User: How does a binder grip a surface where aromatic and aliphatic side chains lie among charged ones? The target is a nucleotidyltransferase domain-containing protein from Candidatus Desantisbacteria, and the binder is a nanobody, numbered sequentially along its chain.

Target: MKLFEEWQDRNEQGAKILKRCKAVLCDIVPNAELILYGSSARGKIDHESDIDILVLVNTLVDWNLTDTIRNAIYDISLEENVVISTIIREKSLWMSPDYCLLPLYQNINREGVMVK

Starting nanobody: EVQLVESGGGLVQAGDSLRLSCTASGRTLNNYFVAWFRQAPGKEREFVSVIRMSGGNTDYADSVRGRFSISADSAKNTVYLQMNSLKPEDTAVYYCAVSLDYIPGVGYLRRDYFHWGQGTQVTVSS

This is the structural model for those sequences.
């Protein structure tokens, strides 16, 4: 994964949005991890394309948690006038052998940015 | 409480068609993806097809592409699987399942789905 501080230096507006997302997520699930991936992680945030985020939680992902996180991130997306595409997964599931072979997992592990 | 109820399974001959239904109660699924999985005797549960309940985005396993068609009626909170040109190897228990999102490859994993129906048996005789 890339360092958030280095990515932030090139993406100050994006970092502000992601820090806001991280703060709200931690209010919902105290140990939530937020990872930026996709084209935004490789370069600059483009308001024409989605900001792709992975949310990892240490609790069961159910209907209520999913809706709570989705609604909170959607509110931020409206206020910041960006599109945020959110994947939510239990961390132990995401780290399991079945997932680690997937191209998306490998791309996120290589190019992703863990938001601090 | 959310429930998913599959129906429409049965015994048919090779080459026949069947239409499965998956109806949800307790929650509208408009912002969710609903998939069909199947499990043949002695095999692992495998991905068949998925649809976004609202908007109609679909995907299919290669083994059923061109023969099976997935559709949704969001007003009825129901997903359908039209299965044409059935083969004996399509014999399985068919399950519907829900996920928040769908990513090709990731969405083939049964563990990526957090809510499941009880299944309906489809048997295709030669």

Reply: It has to cover the nonpolar patches while leaving nearby charges with partners or access to water. All structures and outcomes here come from computational predictions, not measurements. Each round compares one binder mutation with the incumbent, the best design so far.

User: In CDR3, the binder's Asp101 forms a salt bridge with the target's Arg89. Is D101Y better, worse or a tie?

Reply: Far worse, by prediction. The model finds no reliable placement for this variant, so its contacts are unknown. Losing the charge and adding a bulky ring could both contribute.

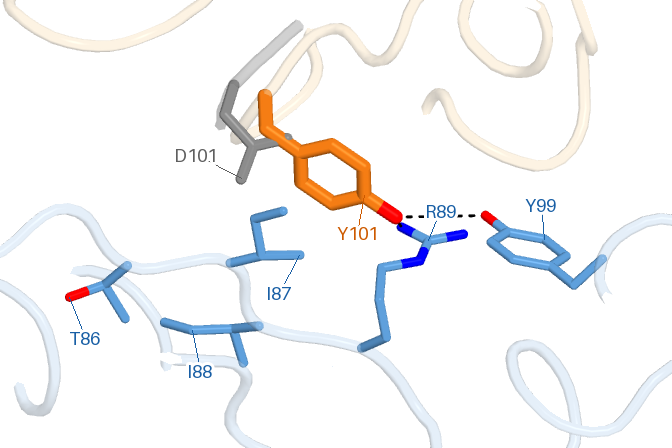
D101Y near the target's Ile87, Ile88 and Arg89, with the old side chain gray, the new one orange and target residues blue. Here and below, any dashes link polar atoms that lie close in one sampled model; the description keeps to bonds found in a majority of the models.

User: What is the net effect of D101E, which lengthens that same acidic partner of Arg89?

Reply: A predicted loss in binding. The glutamate pairs with the target's Arg70 instead and rests against Ile87. Charge alone seems insufficient: aspartate's shorter reach probably suits Arg89.

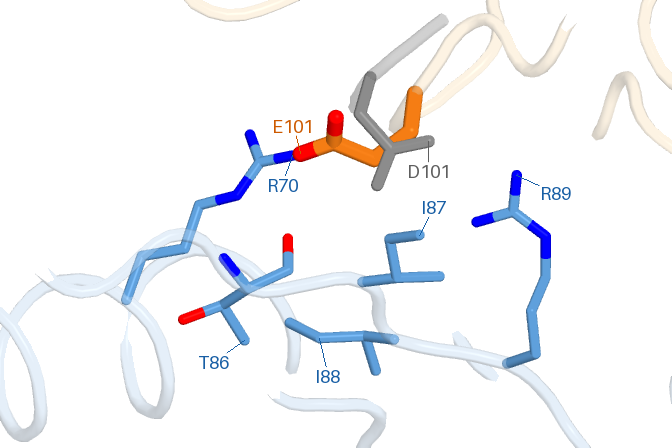
D101E with the target's Arg70, Ile87 and Arg89.

User: The binder's Val98, also in CDR3, lies against the target's Trp63. Does V98I bind tighter, looser or the same?

Reply: Much looser, the model predicts, and it yields no trustworthy arrangement of the complex. Isoleucine adds just one carbon, so the space beside the tryptophan may already be full.

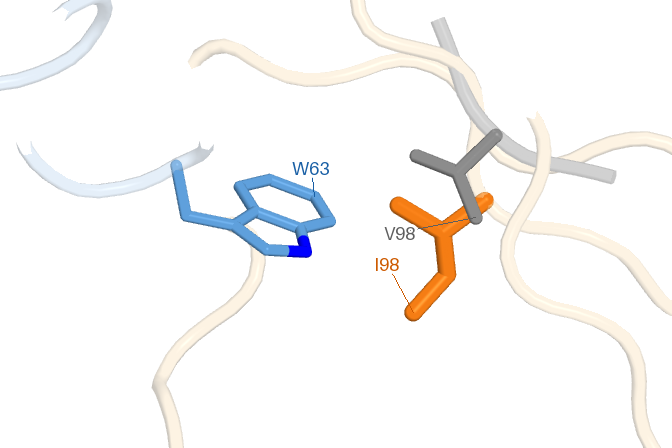
V98I beside the target's Trp63.

User: In CDR1, the binder's Arg27 touches the target's Trp63 and pairs with Asp67. Would R27G make binding worse or better?

Reply: Neither, in the prediction, so the incumbent stays. Glycine makes no lasting contact, and the backbone hydrogen bonds from the binder's Asn31 and Leu100 to the target's Arg70 disappear. Meanwhile, the binder's Asp101 gains contact with Ile87, and its Phe114 with Thr66, which may compensate.

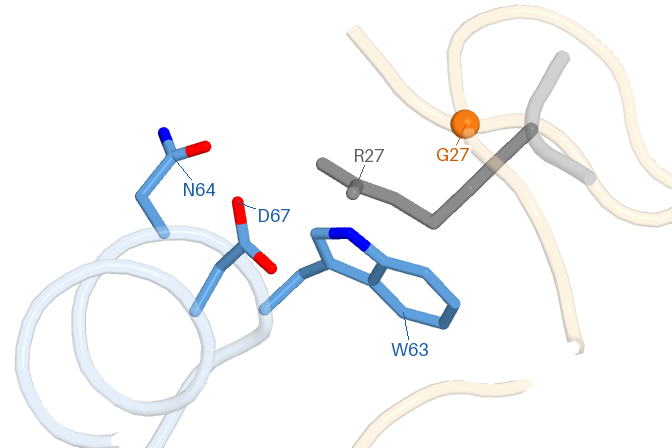
R27G with the target's Trp63, Asn64 and Asp67.

User: The binder's Tyr32, in CDR1, packs against the target's Trp63 and hydrogen-bonds to Asp67. Could Y32L give a tighter hold?

Reply: No, the predicted hold is looser. Leucine still meets Trp63 but cannot bond to Asp67. The binder's Asn31 also loses its bond to the target's Arg70, which gains a salt bridge with the binder's Asp101. Nonpolar contact alone is apparently not enough here.

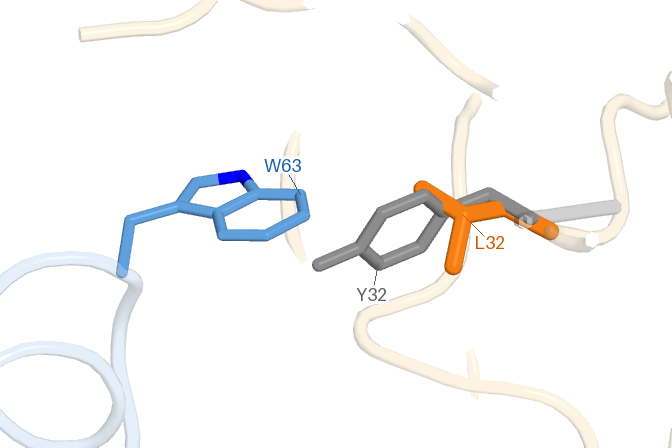
Y32L by the target's Trp63, with the old binder overlaid on the new pose.

User: In CDR3, the binder's Leu100 contacts the target's Thr66, Arg70 and Ile88, and its backbone bonds to Arg70. How does L100G rate?

Reply: Better, by prediction, and it becomes the incumbent. The backbone bond survives while the side-chain packing goes. Perhaps leucine crowds this spot, or glycine lets the loop settle more comfortably.

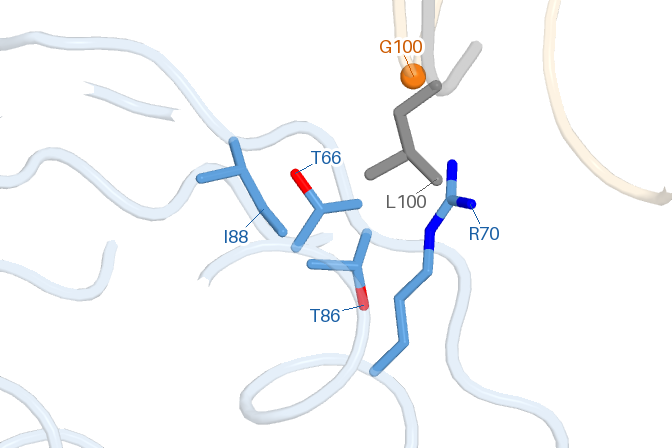
L100G with the target's Thr66, Arg70 and Ile88.

User: In this incumbent, the binder's Tyr32 touches the target's Trp63 and Thr66 and bonds to Asp67. What is the net effect of Y32R?

Reply: A large predicted loss. Arginine forms a salt bridge with Asp67, packs against Trp63, and hydrogen-bonds to Thr66 and the Trp63 backbone, so its own contacts do not explain the result. As with leucine, the binder's Asn31 loses its bond to the target's Arg70. Tyrosine's rigid ring may help seat CDR1.

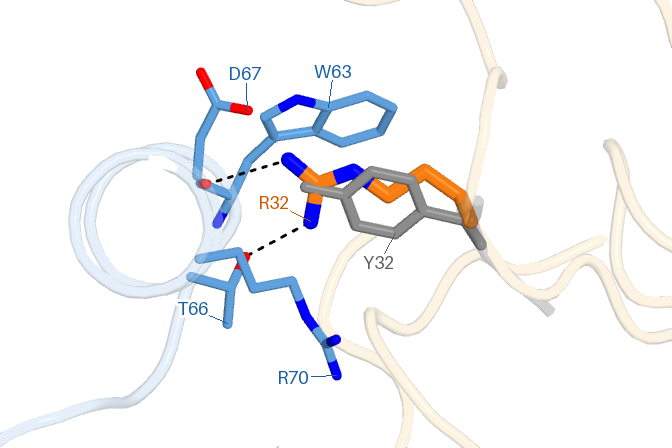
Y32R among the target's Trp63, Thr66, Asp67 and Arg70.

User: The binder's Gly100 holds the target's Arg70 through its backbone. What is the verdict on G100Q?

Reply: Looser binding is predicted. Glutamine keeps that bond, touches the target's Thr66 and adds a hydrogen bond to the Ile88 backbone. Both leucine and glutamine make more contacts than glycine yet trail it, suggesting that room or backbone freedom matters more here.

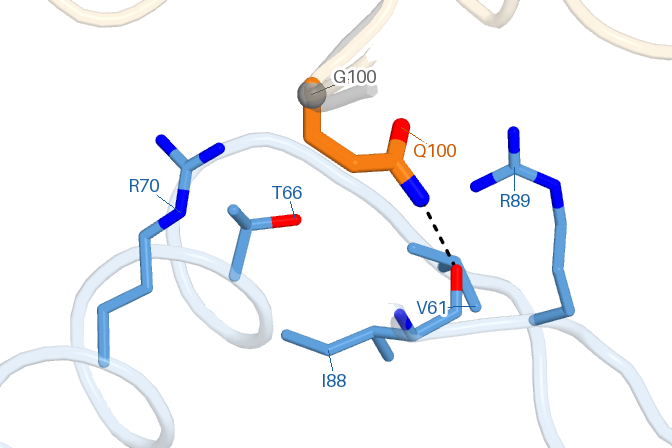
G100Q with the target's Thr66, Arg70 and Ile88.

User: Further along CDR3, the binder's Gly105 only grazes the target's Leu102. Would G105N help or hurt?

Reply: It is predicted to hurt. Asparagine brushes Leu102 just as lightly, so the contacts offer no explanation. The loop may prefer a bend that glycine adopts more easily.

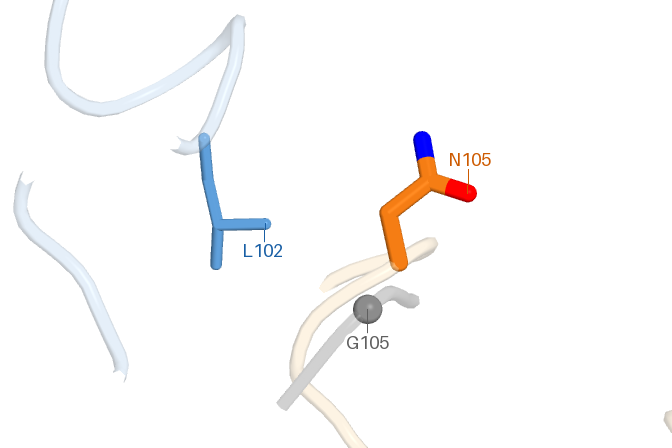
G105N near the target's Leu102.

User: Late in CDR3, the binder's Phe114 covers the target's Val61, Asp62 and Trp63. Could F114N tighten the hold?

Reply: No, the modelled hold loosens. Asparagine retains only Asp62. The binder also loses the Arg27 bond to the target's Asn64, the Asn31 bond to Arg70 and the Tyr32 contact with Thr66. A small polar group probably cannot replace the ring against this largely nonpolar patch.

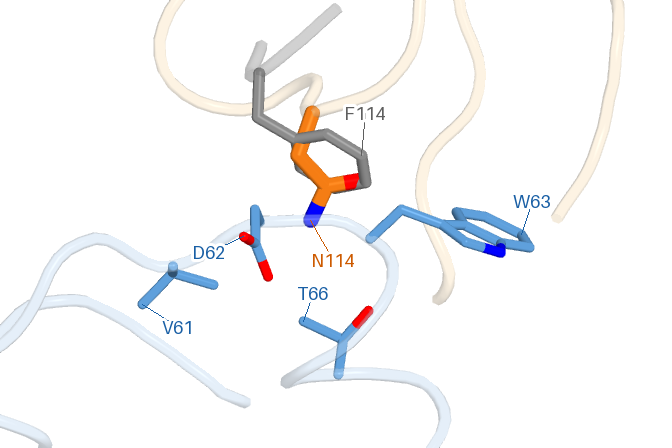
F114N with the target's Val61, Asp62 and Trp63.

User: The binder's Leu29, in CDR1, rests on the target's Trp63. Is L29A better, worse or level?

Reply: Predicted to be far worse. Alanine still reaches Trp63, but the binder's Arg27 lets go of Trp63 and Asn64, and its Asn31 releases Arg70. Leucine's bulk likely supports the shape of the surrounding loop.

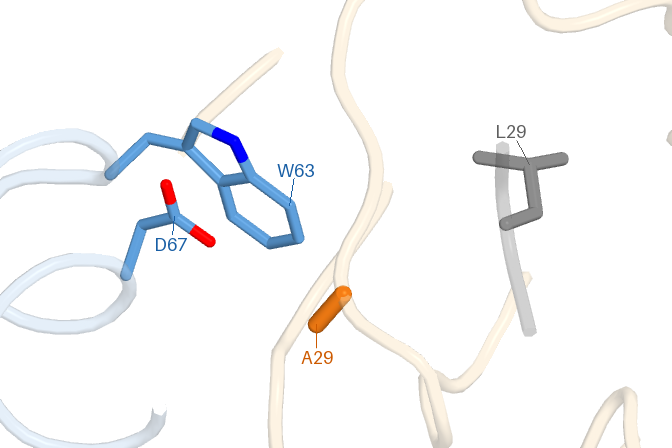
L29A near the target's Trp63 and Asp67, with the old binder superimposed on the new pose.

User: In CDR3, the binder's Asp112 makes a salt bridge with the target's Arg89 and a hydrogen bond with Tyr99. What does D112V do overall?

Reply: It gives a predicted gain in binding and becomes the incumbent, keeping Gly100. Valine only skims the target's Arg89, Leu93 and Tyr99, but the binder's neighboring Arg111 gains a salt bridge with Glu90 and a hydrogen bond to Ser92. Removing the aspartate may free that arginine to turn toward the target.

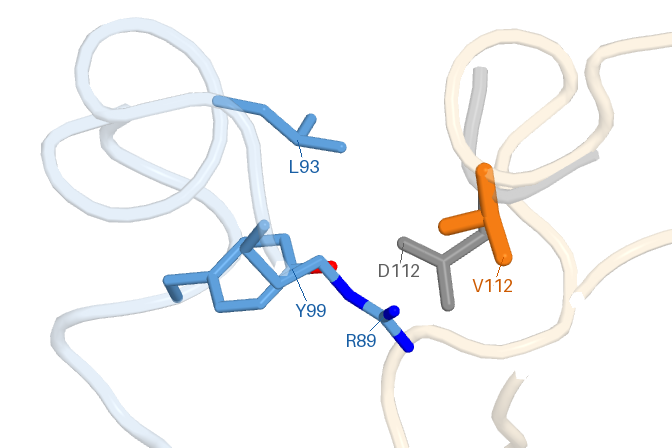
D112V with the target's Arg89, Leu93 and Tyr99.

User: The binder's Phe114 still lies across the target's Val61, Asp62 and Trp63. Tighter, looser or the same with F114Y?

Reply: Looser, in the model. Tyrosine keeps that packing and bonds to the target's Thr66. The binder's Leu4 and Tyr32 gain contacts with Trp63, and its Arg27 with Asn64, while its Leu109 leaves Tyr99. The cause is unclear, though the asparagine and tyrosine results both fit a preference for a wholly nonpolar ring.

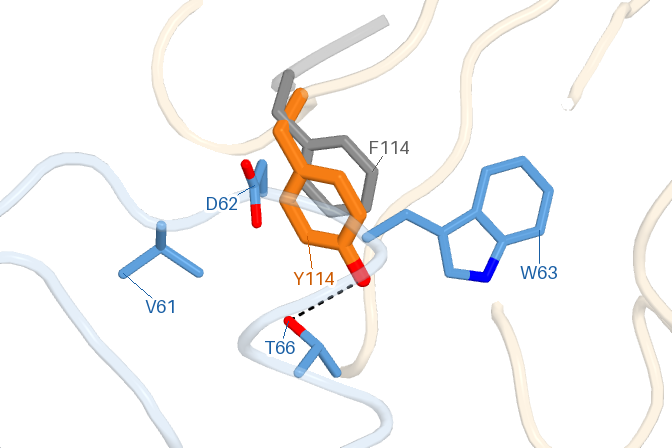
F114Y with the target's Val61, Asp62, Trp63 and Thr66.

User: The binder's Thr28, in CDR1, has only glancing contact with the target's Trp63. Would T28S worsen or improve binding?

Reply: Neither, by prediction, and threonine stays. Serine is equally peripheral, so the missing methyl group probably contributes little.

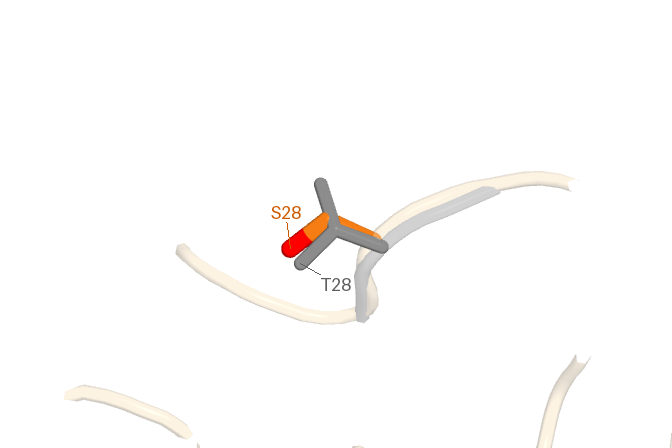
T28S, with no target residue near enough to draw.

User: In CDR2, the binder's Arg52 has no persistent contact with the target. Could R52G strengthen the hold?

Reply: Yes, a tighter hold is predicted, and this becomes the incumbent, retaining Gly100 and Val112. Glycine has no stable contact either. The binder's Tyr32 gains a hydrogen bond to the target's Trp63, while its Asp101 loses one to the Ile88 backbone. The effect seems indirect, perhaps through repositioned loops.

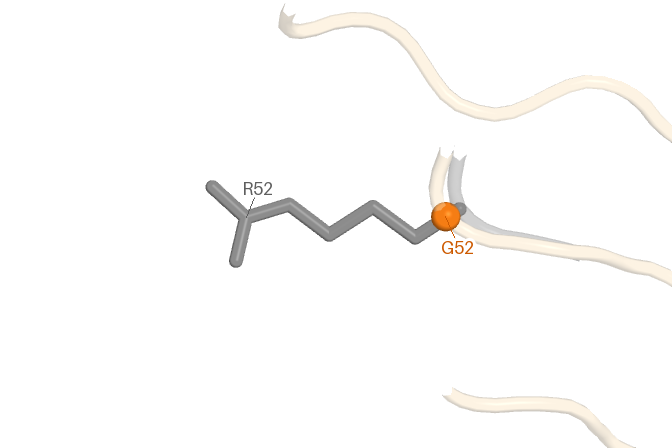
R52G, with no target residue within drawing range.

User: The binder's Val106, in CDR3, sits against the target's Asp98, Tyr99 and Leu102. How does V106L rate?

Reply: Far worse, by prediction. Leucine keeps Tyr99 and Leu102 but loses Asp98. The binder's Asp101 regains its bond to the target's Ile88 backbone, while Leu29's packing and Tyr32's hydrogen bond with the target's Trp63 vanish. The longer side chain may shift the whole binder.

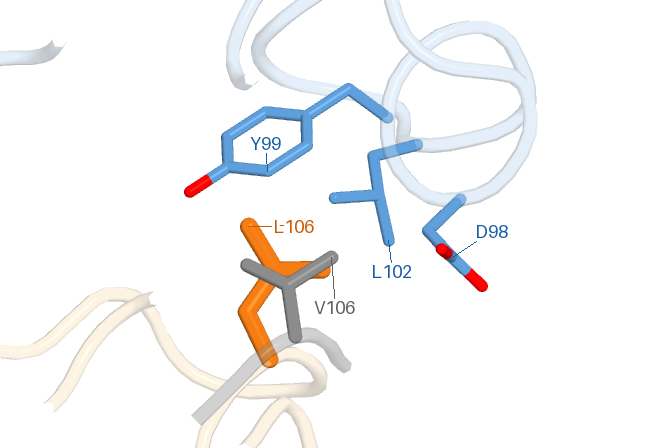
V106L with the target's Asp98, Tyr99 and Leu102.

User: Which design comes out best?

Reply: The one combining R52G, L100G and D112V. It is predicted to bind far better than the start, with a confidently modelled interface.

Its sequence: EVQLVESGGGLVQAGDSLRLSCTASGRTLNNYFVAWFRQAPGKEREFVSVIGMSGGNTDYADSVRGRFSISADSAKNTVYLQMNSLKPEDTAVYYCAVSGDYIPGVGYLRRVYFHWGQGTQVTVSS

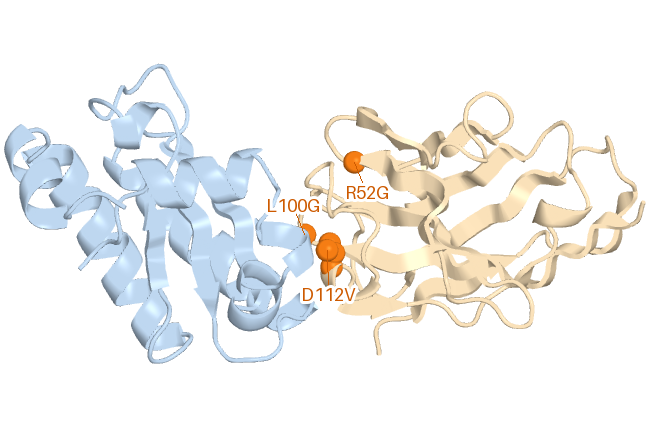
The final complex, with the target pale blue, the binder pale orange and side chains that differ from the start as orange spheres.

User: What does this target want from a binder?

Reply: The predictions favor a close-fitting collar around the target's Trp63. In the binder, that means leucine at 29, tyrosine at 32 to reach Asp67 as well, compact valine at 98 and phenylalanine at 114. Val2, Arg27 and His115 complete the collar, though Arg27 appears replaceable.

Along CDR3, they favor glycine at 100, whose backbone holds the target's Arg70, a short acid at 101 for Arg89, and glycine at 105. The binder's Ile103, Val106 and Leu109 cover the target's Ile87, Asp98, Tyr99, Leu102 and Leu104. Valine is preferred to aspartate at binder position 112, with Arg111 reaching the target's Glu90 and Ser92, and glycine is preferred to arginine at 52.

They disfavor enlarging the binder's Val98 or Val106, shrinking Leu29, replacing Tyr32 with leucine or arginine, and adding polarity at 114. Extra hydrogen bonds and salt bridges do not reliably improve predicted binding here, and fit appears to matter more.